The target is the putative esterase HI_1161 from Eubacteriales.

Target sequence: MIDFEQIKKDRNMQNGFINQIGFVVTDVKKGYAKGEIALTEMHGNPIGSIHGGVLFSLADSVGGVAATTAGSFCTTVNGTINYLNPAIGCKKLAGEARPIKIGRRLAVIQVTITDETERIIACATMTYQYLGDKIPFPYKDEKESES

Starting binder sequence: MSEKARKLKKLIQDMIRYALKHAASGAAAERIKDKYTRLIAEAGDDEEKLEEVLAELKKDMYNMFGN

Here is the predicted structure of the unmutated complex.
């Protein structure tokens, strides 16, 4: 069985680009993920609004985690984001990824981004392509009892 | 060698095999192979060092494949 808690832990232990801007996965279930970015001055532009690239990165990262719950790494094929409200004075952004379709080769994921008051800031539709093989470390095989 | 060290080595080897199979280019595959051949040799049977190798490998795999 896929270990969703391990997927969350492993993603949060990394130190790549998305981790350095403050992304933290807070929940992972089959086809679903939630993550947050605690906002600081580095995320904004000079007028106090949040950089659109931060919003897209949040959507792409939480969407990718949701797609990975099928047991395979994936790559982003396409993403469309709508910036619906300015993120002025926000302390935190939360992204919530829900499956539109998880097929054998492709996953289409809907992401909603909200601030700490649950006001909708952005929404995105993300498409991922699976690599196809099982991920060795976040997978628990029920037949591993002899190990 | 301890049972934990044996399990760590097996996991590391399985993950390297996965990374090499899915690397974007031959150059990327050679970089992963060269790096981890050295790191595994340096770690030997030391459980703490093997865990550091595993953590570094997870980082590389997420940078290569993960979102």

Every structure and outcome described here reflects a computed view of the interface, and none is a laboratory measurement.

## Step 1: K7T+K21Y

The swaps K7T+K21Y replace two lysines in helix 1 of the starting binder, which is the first template, meaning the best design so far. It has no reliable placement on the target, so neither lysine has known partners. The variant is predicted to lose affinity and is set aside. Its placement is also uncertain, leaving no contacts to explain the loss.

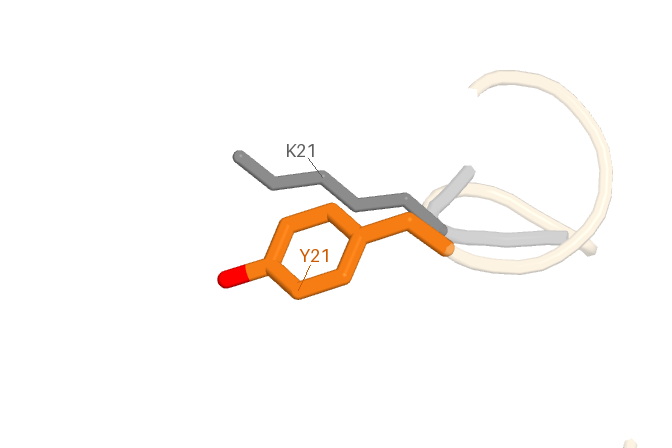
K21Y, with the old binder laid onto the new pose and no target residue near enough to draw; in close-ups the old side chain is gray, the new one orange and target residues blue. The close-ups each come from a single predicted structure, whose polar contacts are dashed; the text goes by what most predictions agree on, which may be fewer bonds.

## Step 2: K21L+H22K

K21L+H22K alters neighboring helix 1 residues, neither with an established contact. With the binder modified in this way, its predicted affinity falls, and the template stays. The pose remains unresolved, and the effects of the two swaps cannot be separated.

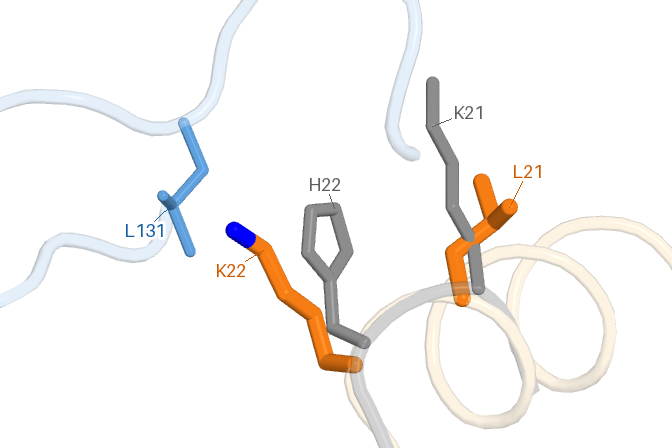
K21L+H22K near target L131, with the old binder laid onto the new pose.

## Step 3: K7P

K7P puts proline into helix 1, replacing a lysine with no assignable partner. Where this swap is made, modelled affinity is roughly preserved, and the template is retained. The proline makes no consistent contact with the target, which may be why a residue that usually disturbs helices matters so little.

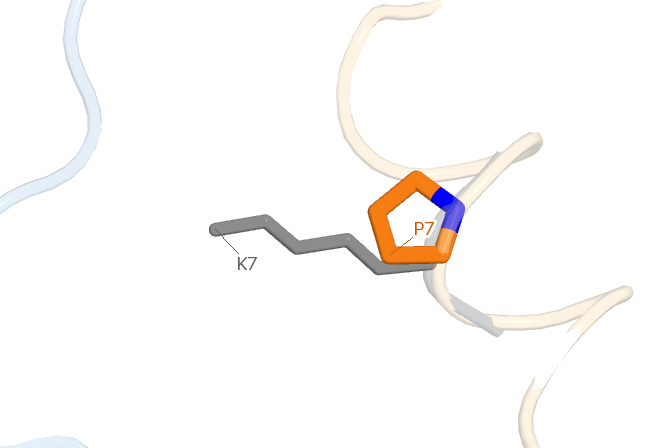
K7P, with the old binder laid onto the new pose and no target residue within drawing range.

## Step 4: N67L

N67L makes the binder's last residue, a loop asparagine with no defined contacts, hydrophobic. In terms of predicted binding, the variant is impaired, and it is dropped. The binder still finds no dependable position, so the structure offers no reason.

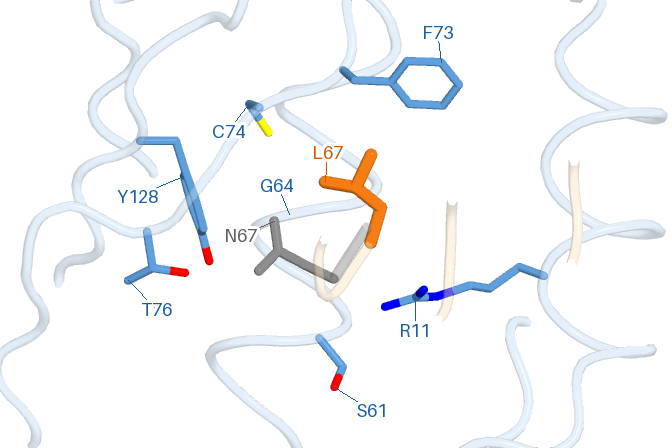
N67L with target R11, S61, G64, F73, C74, T76 and Y128.

## Step 5: K59E

K59E reverses a charge in helix 3, at a lysine whose partners are undetermined. The variant is predicted to bind about as well as the template, which stays. With both poses uncertain, this says little about the charge preferred here.

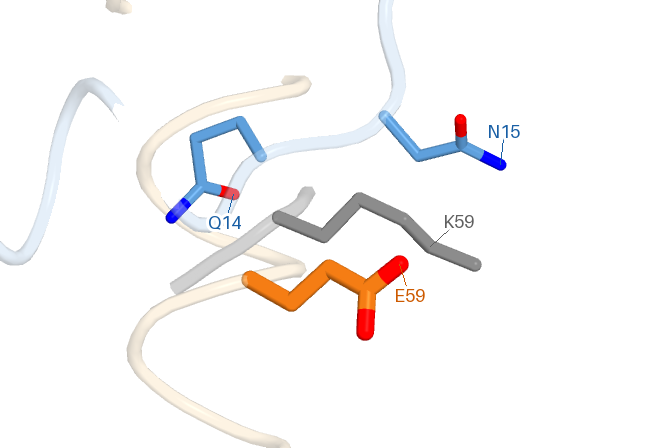
K59E beside target Q14 and N15.

## Step 6: N67K

N67K gives the binder a long, positively charged side chain in place of its unplaced terminal asparagine. The variant is expected to gain affinity and becomes the template.

A defined pose now appears. Binder K67 forms a salt bridge with target D60, hydrogen bonds to T76 and rests against G64, while its backbone hydrogen bonds to R11 and S61. Lysine probably anchors the binder by reaching an acidic partner with a charge that both asparagine and leucine lack.

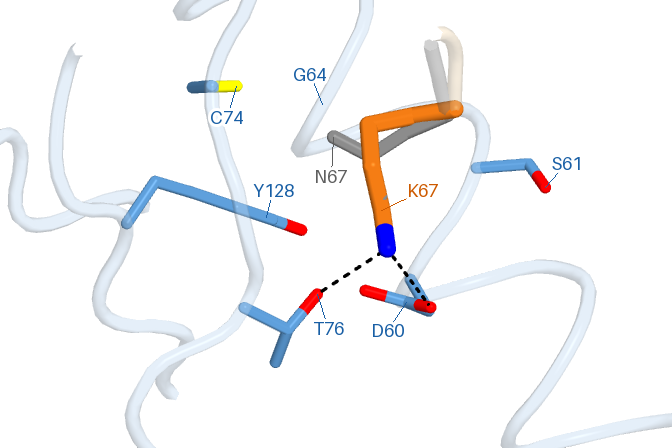
N67K with target D60, S61, G64, C74, T76 and Y128.

## Step 7: Y18Q

Y18Q replaces a helix 1 tyrosine that lies against target F73, D133, K134 and P136. With this modification, predicted affinity rises, and the swap is carried forward.

Binder Q18 keeps only the contact with P136, and the pose shifts. Binder M15 moves from target F137 to P138, binder H22 moves from L131 to I135, and binder K58 reaches P138. The salt bridge between binder K21 and target D133 is lost. Removing the bulky ring may let the whole binder settle more favorably against this target loop.

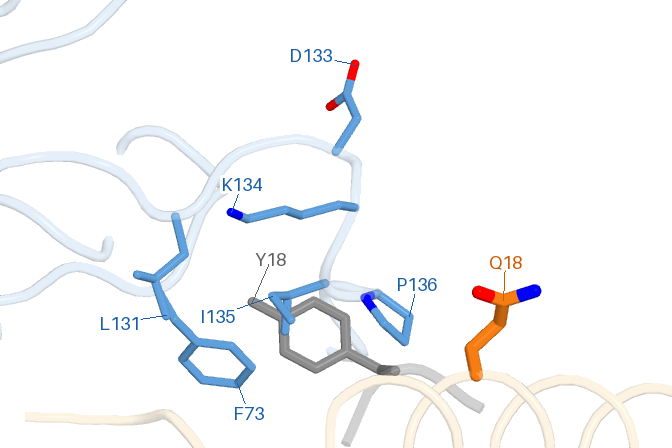
Y18Q with target F73, L131 and D133 through P136.

## Step 8: H22A+K59N

H22A+K59N shortens two binder side chains: H22 in helix 1, which touches target K134 and I135, and K59 in helix 3, which touches D10 and M13. Where these swaps are made, computed affinity drops sharply, and the template stands. The binder no longer has a dependable pose. Lost packing on either helix could be responsible.

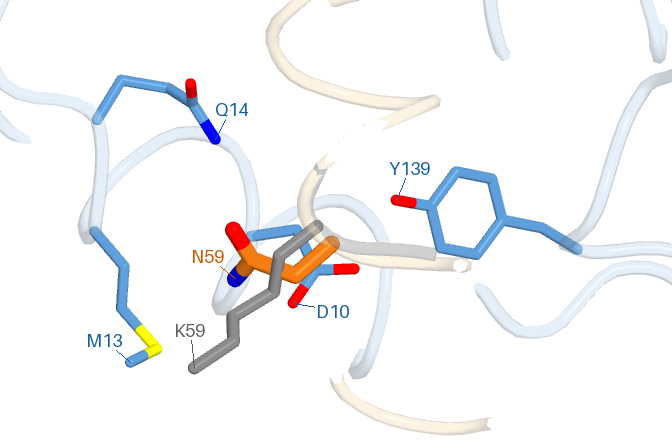
K59N near target D10, M13, Q14 and Y139, with the variant laid onto the earlier design's pose.

## Step 9: Y62F+K67E

Y62F+K67E removes a hydroxyl and reverses a charge. Binder Y62, in helix 3, sits among target D10, R11, Q14, F73 and Y139, while binder K67 pairs with D60 and also contacts R11, G64, C74 and T76. Predicted binding is severely impaired, and the variant is discarded.

Its placement becomes uncertain. Repulsion between the new glutamate and target D60 is a plausible cause, although the missing hydroxyl may contribute.

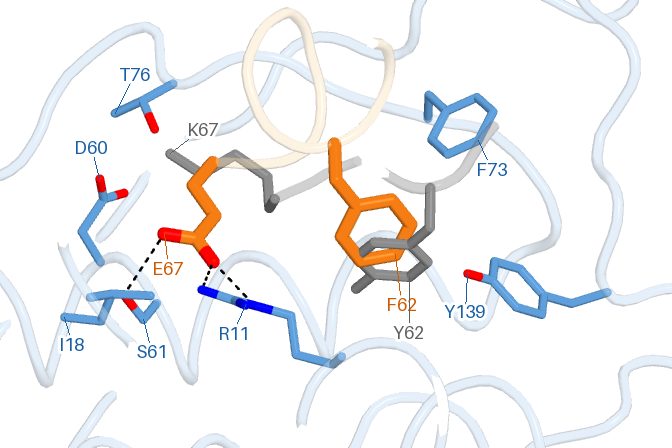
Y62F+K67E with target R11, D60, S61, F73, T76 and Y139.

## Step 10: M61F

M61F introduces an aromatic ring in helix 3, where the methionine touches only target P136. The variant is predicted to bind the target far better and takes over as the template.

Binder F61 meets target F73 and I135 as well as P136. Binder Q18 gains I135 as H22 leaves it, and binder K59 gives up D10 while its backbone gains a hydrogen bond to Q14. The broad, rigid ring probably fills this hydrophobic patch more completely than methionine does.

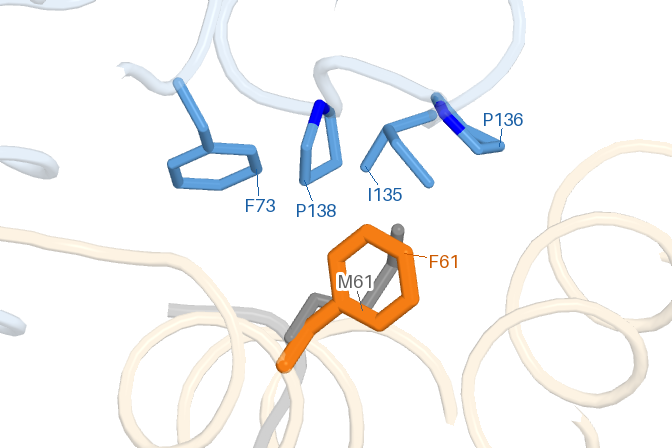
M61F with target F73, I135, P136 and P138.

## Step 11: K59R+F61M

K59R+F61M changes two helix 3 residues. Binder K59 touches target M13 and bonds to Q14 through its backbone, while binder F61 covers F73, I135 and P136. The variant is expected to lose much of its affinity and is not kept.

Binder R59 preserves the lysine's contacts and adds target D10, but M61 reaches only P136 and P138. Binder H22 returns to K134 and I135, and Q18 loses I135. Since this largely undoes the packing gained in step 10, the missing ring is the likelier cause, though arginine is not tested alone.

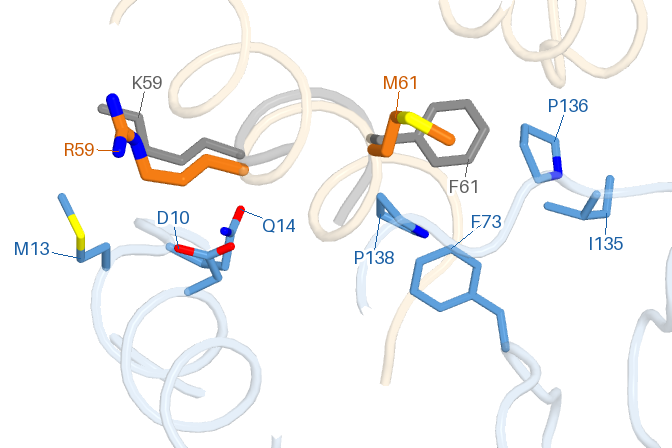
K59R+F61M with target D10, M13, Q14, F73, I135, P136 and P138.

## Step 12: Y62F+F65I

Y62F+F65I alters two aromatic residues of helix 3. Binder Y62 contacts target D10, R11, Q14, F73 and Y139, and binder F65 lies on F73, L131 and I135. With these changes, modelled affinity falls steeply, so the template remains.

No reliable pose survives. Isoleucine may cover the hydrophobic patch poorly, or the tyrosine hydroxyl may matter among its polar neighbors. Y62F is shared with step 9, but neither step isolates it.

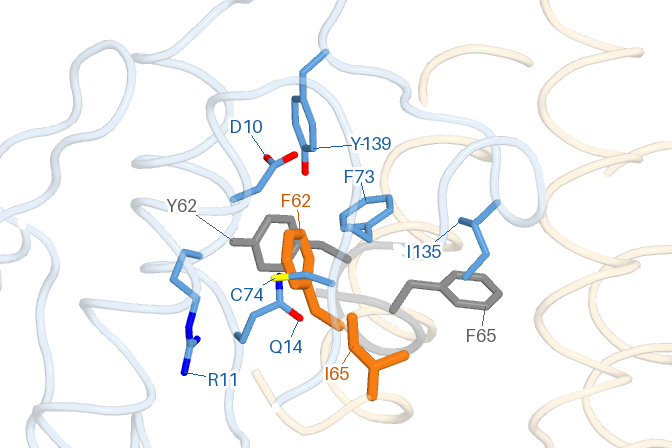
Y62F+F65I with target D10, R11, Q14, F73, C74, I135 and Y139.

## Step 13: Q18R

Q18R places a longer, charged residue in helix 1, where glutamine rests on target I135 and P136. Where this swap is made, predicted affinity declines greatly, and glutamine is retained.

Binder R18 keeps P136 and hydrogen bonds to the backbone of target D133, but cedes I135 to binder H22. Both arginine and tyrosine fare worse than glutamine, suggesting that large side chains here hinder a close fit to the loop, even when they add contacts.

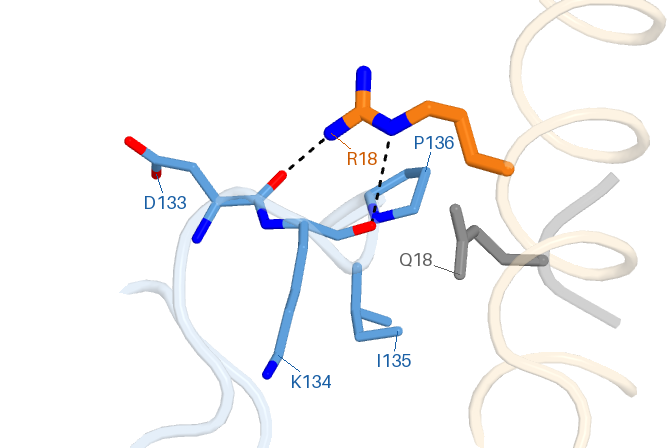
Q18R beside target D133, K134, I135 and P136.

## Step 14: K59L+N63Q

K59L+N63Q changes helix 3 residues that both hydrogen bond to target Q14 through their backbones, with binder K59 also touching M13. Predicted binding is improved, and the variant becomes the template.

Binder L59 packs against target D10 and M13 without the bond to Q14, which binder Q63 maintains. Binder Y62 loses D10. Leucine may suit the nonpolar methionine, and glutamine generally favors helices more than asparagine, but neither swap can be credited individually.

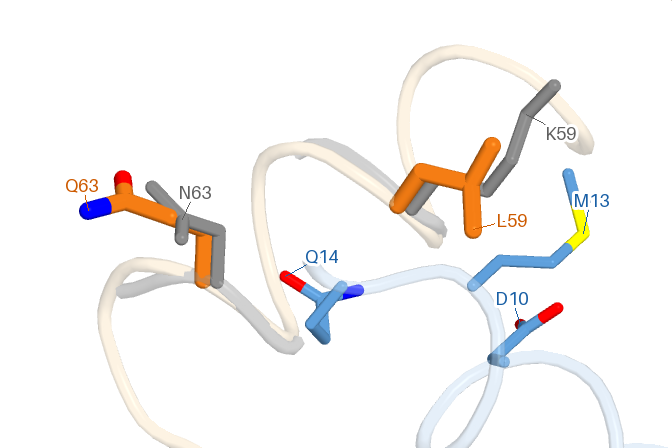
K59L+N63Q with target D10, M13 and Q14.

## Step 15: M15L

M15L puts a branched side chain in helix 1, replacing a methionine that lies across target P136 and P138. The variant is predicted to bind far worse, and the template is unchanged.

Binder L15 touches the same prolines, but its neighbors rearrange. Binder Q18 and F61 both lose target I135, which binder H22 picks up. Binder F61 gains P138, and the backbone of binder K58 bonds to Y139. Methionine's flexible, unbranched chain may be what allows these neighbors to seat properly.

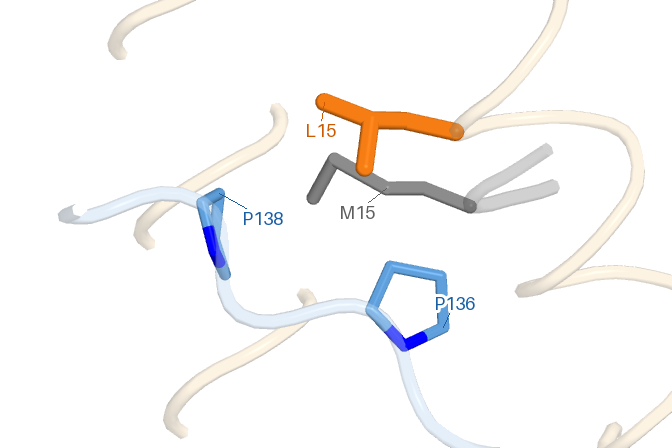
M15L against target P136 and P138.

## Step 16: K67N

K67N restores the binder's original terminal residue, removing the lysine that pairs with target D60 and contacts R11, G64, C74 and T76. The variant is expected to lose a great deal of affinity and is set aside.

Binder N67 touches only G64. The losses extend along helix 3, where binder K58 and Q63 lose their hydrogen bonds to target P138 and Q14, and L59 leaves D10. This supports the inference that the terminal lysine steadies the wider interface.

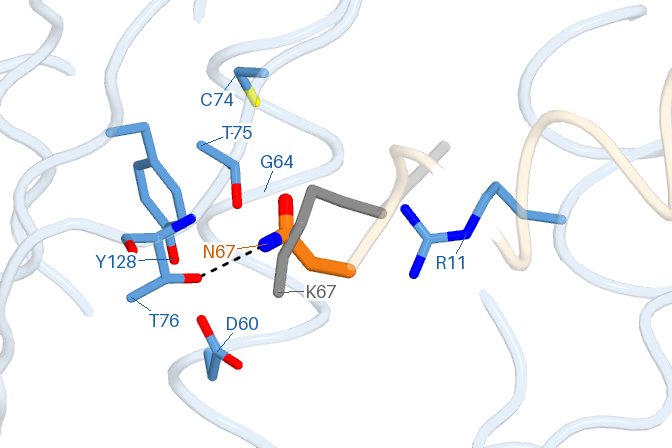
K67N with target R11, D60, G64, C74, T75, T76 and Y128.

## Step 17: K58N

K58N shortens a helix 3 lysine that lies along target P138 and Y139 and hydrogen bonds to the P138 backbone. With the binder so modified, computed affinity falls sharply, and the swap is not adopted. The pose becomes indeterminate. Asparagine is probably too short to provide both the packing and the hydrogen bond.

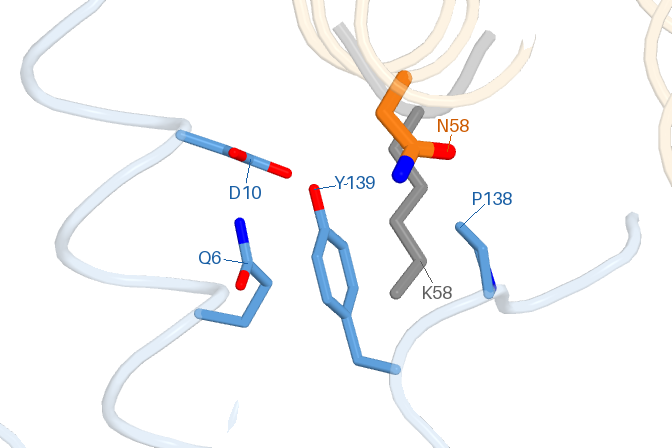
K58N with target Q6, D10, P138 and Y139.

## The resulting design and the target's preferences

The best design is the template from step 14, carrying Y18Q+K59L+M61F+N63Q+N67K. It has a well-defined modelled interface and is predicted to bind far better than the starting binder.

Final binder sequence: MSEKARKLKKLIQDMIRQALKHAASGAAAERIKDKYTRLIAEAGDDEEKLEEVLAELKLDFYQMFGK

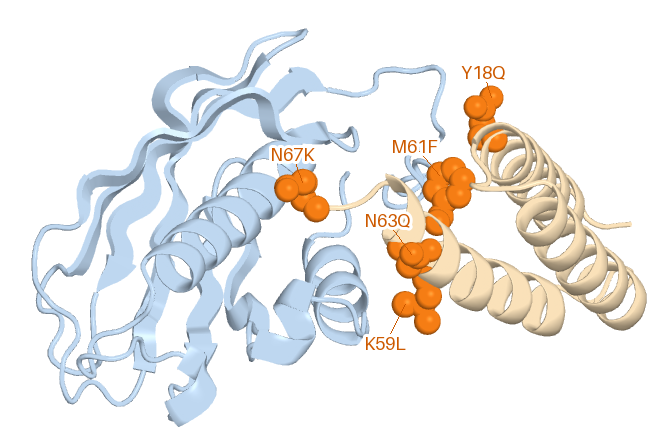
The final complex, with the target pale blue, the binder pale orange and side chains that differ from the start shown as orange spheres.

The predictions favor a binder whose third helix and terminus carry most of the interface. The clearest preferences are for lysine at binder position 67, paired with target D60 and T76, phenylalanine at 61, covering F73, I135 and P136, and lysine at 58, reaching P138 and Y139. On helix 1, they favor flexible methionine at 15 and a moderately sized, neutral glutamine at 18, both against the target's proline-bearing loop. Binder Y62 and F65, which also meet target F73, are worth keeping, as are L59 and Q63 near target M13 and Q14, although the evidence for these comes from paired swaps.

The predictions argue against asparagine, leucine or an acidic residue at binder position 67, a shortened side chain at 58, methionine at 61, leucine at 15 and bulky residues at 18. Added contacts are not enough by themselves, since a new hydrogen bond can accompany a much poorer predicted fit when the packing around target I135 is disturbed.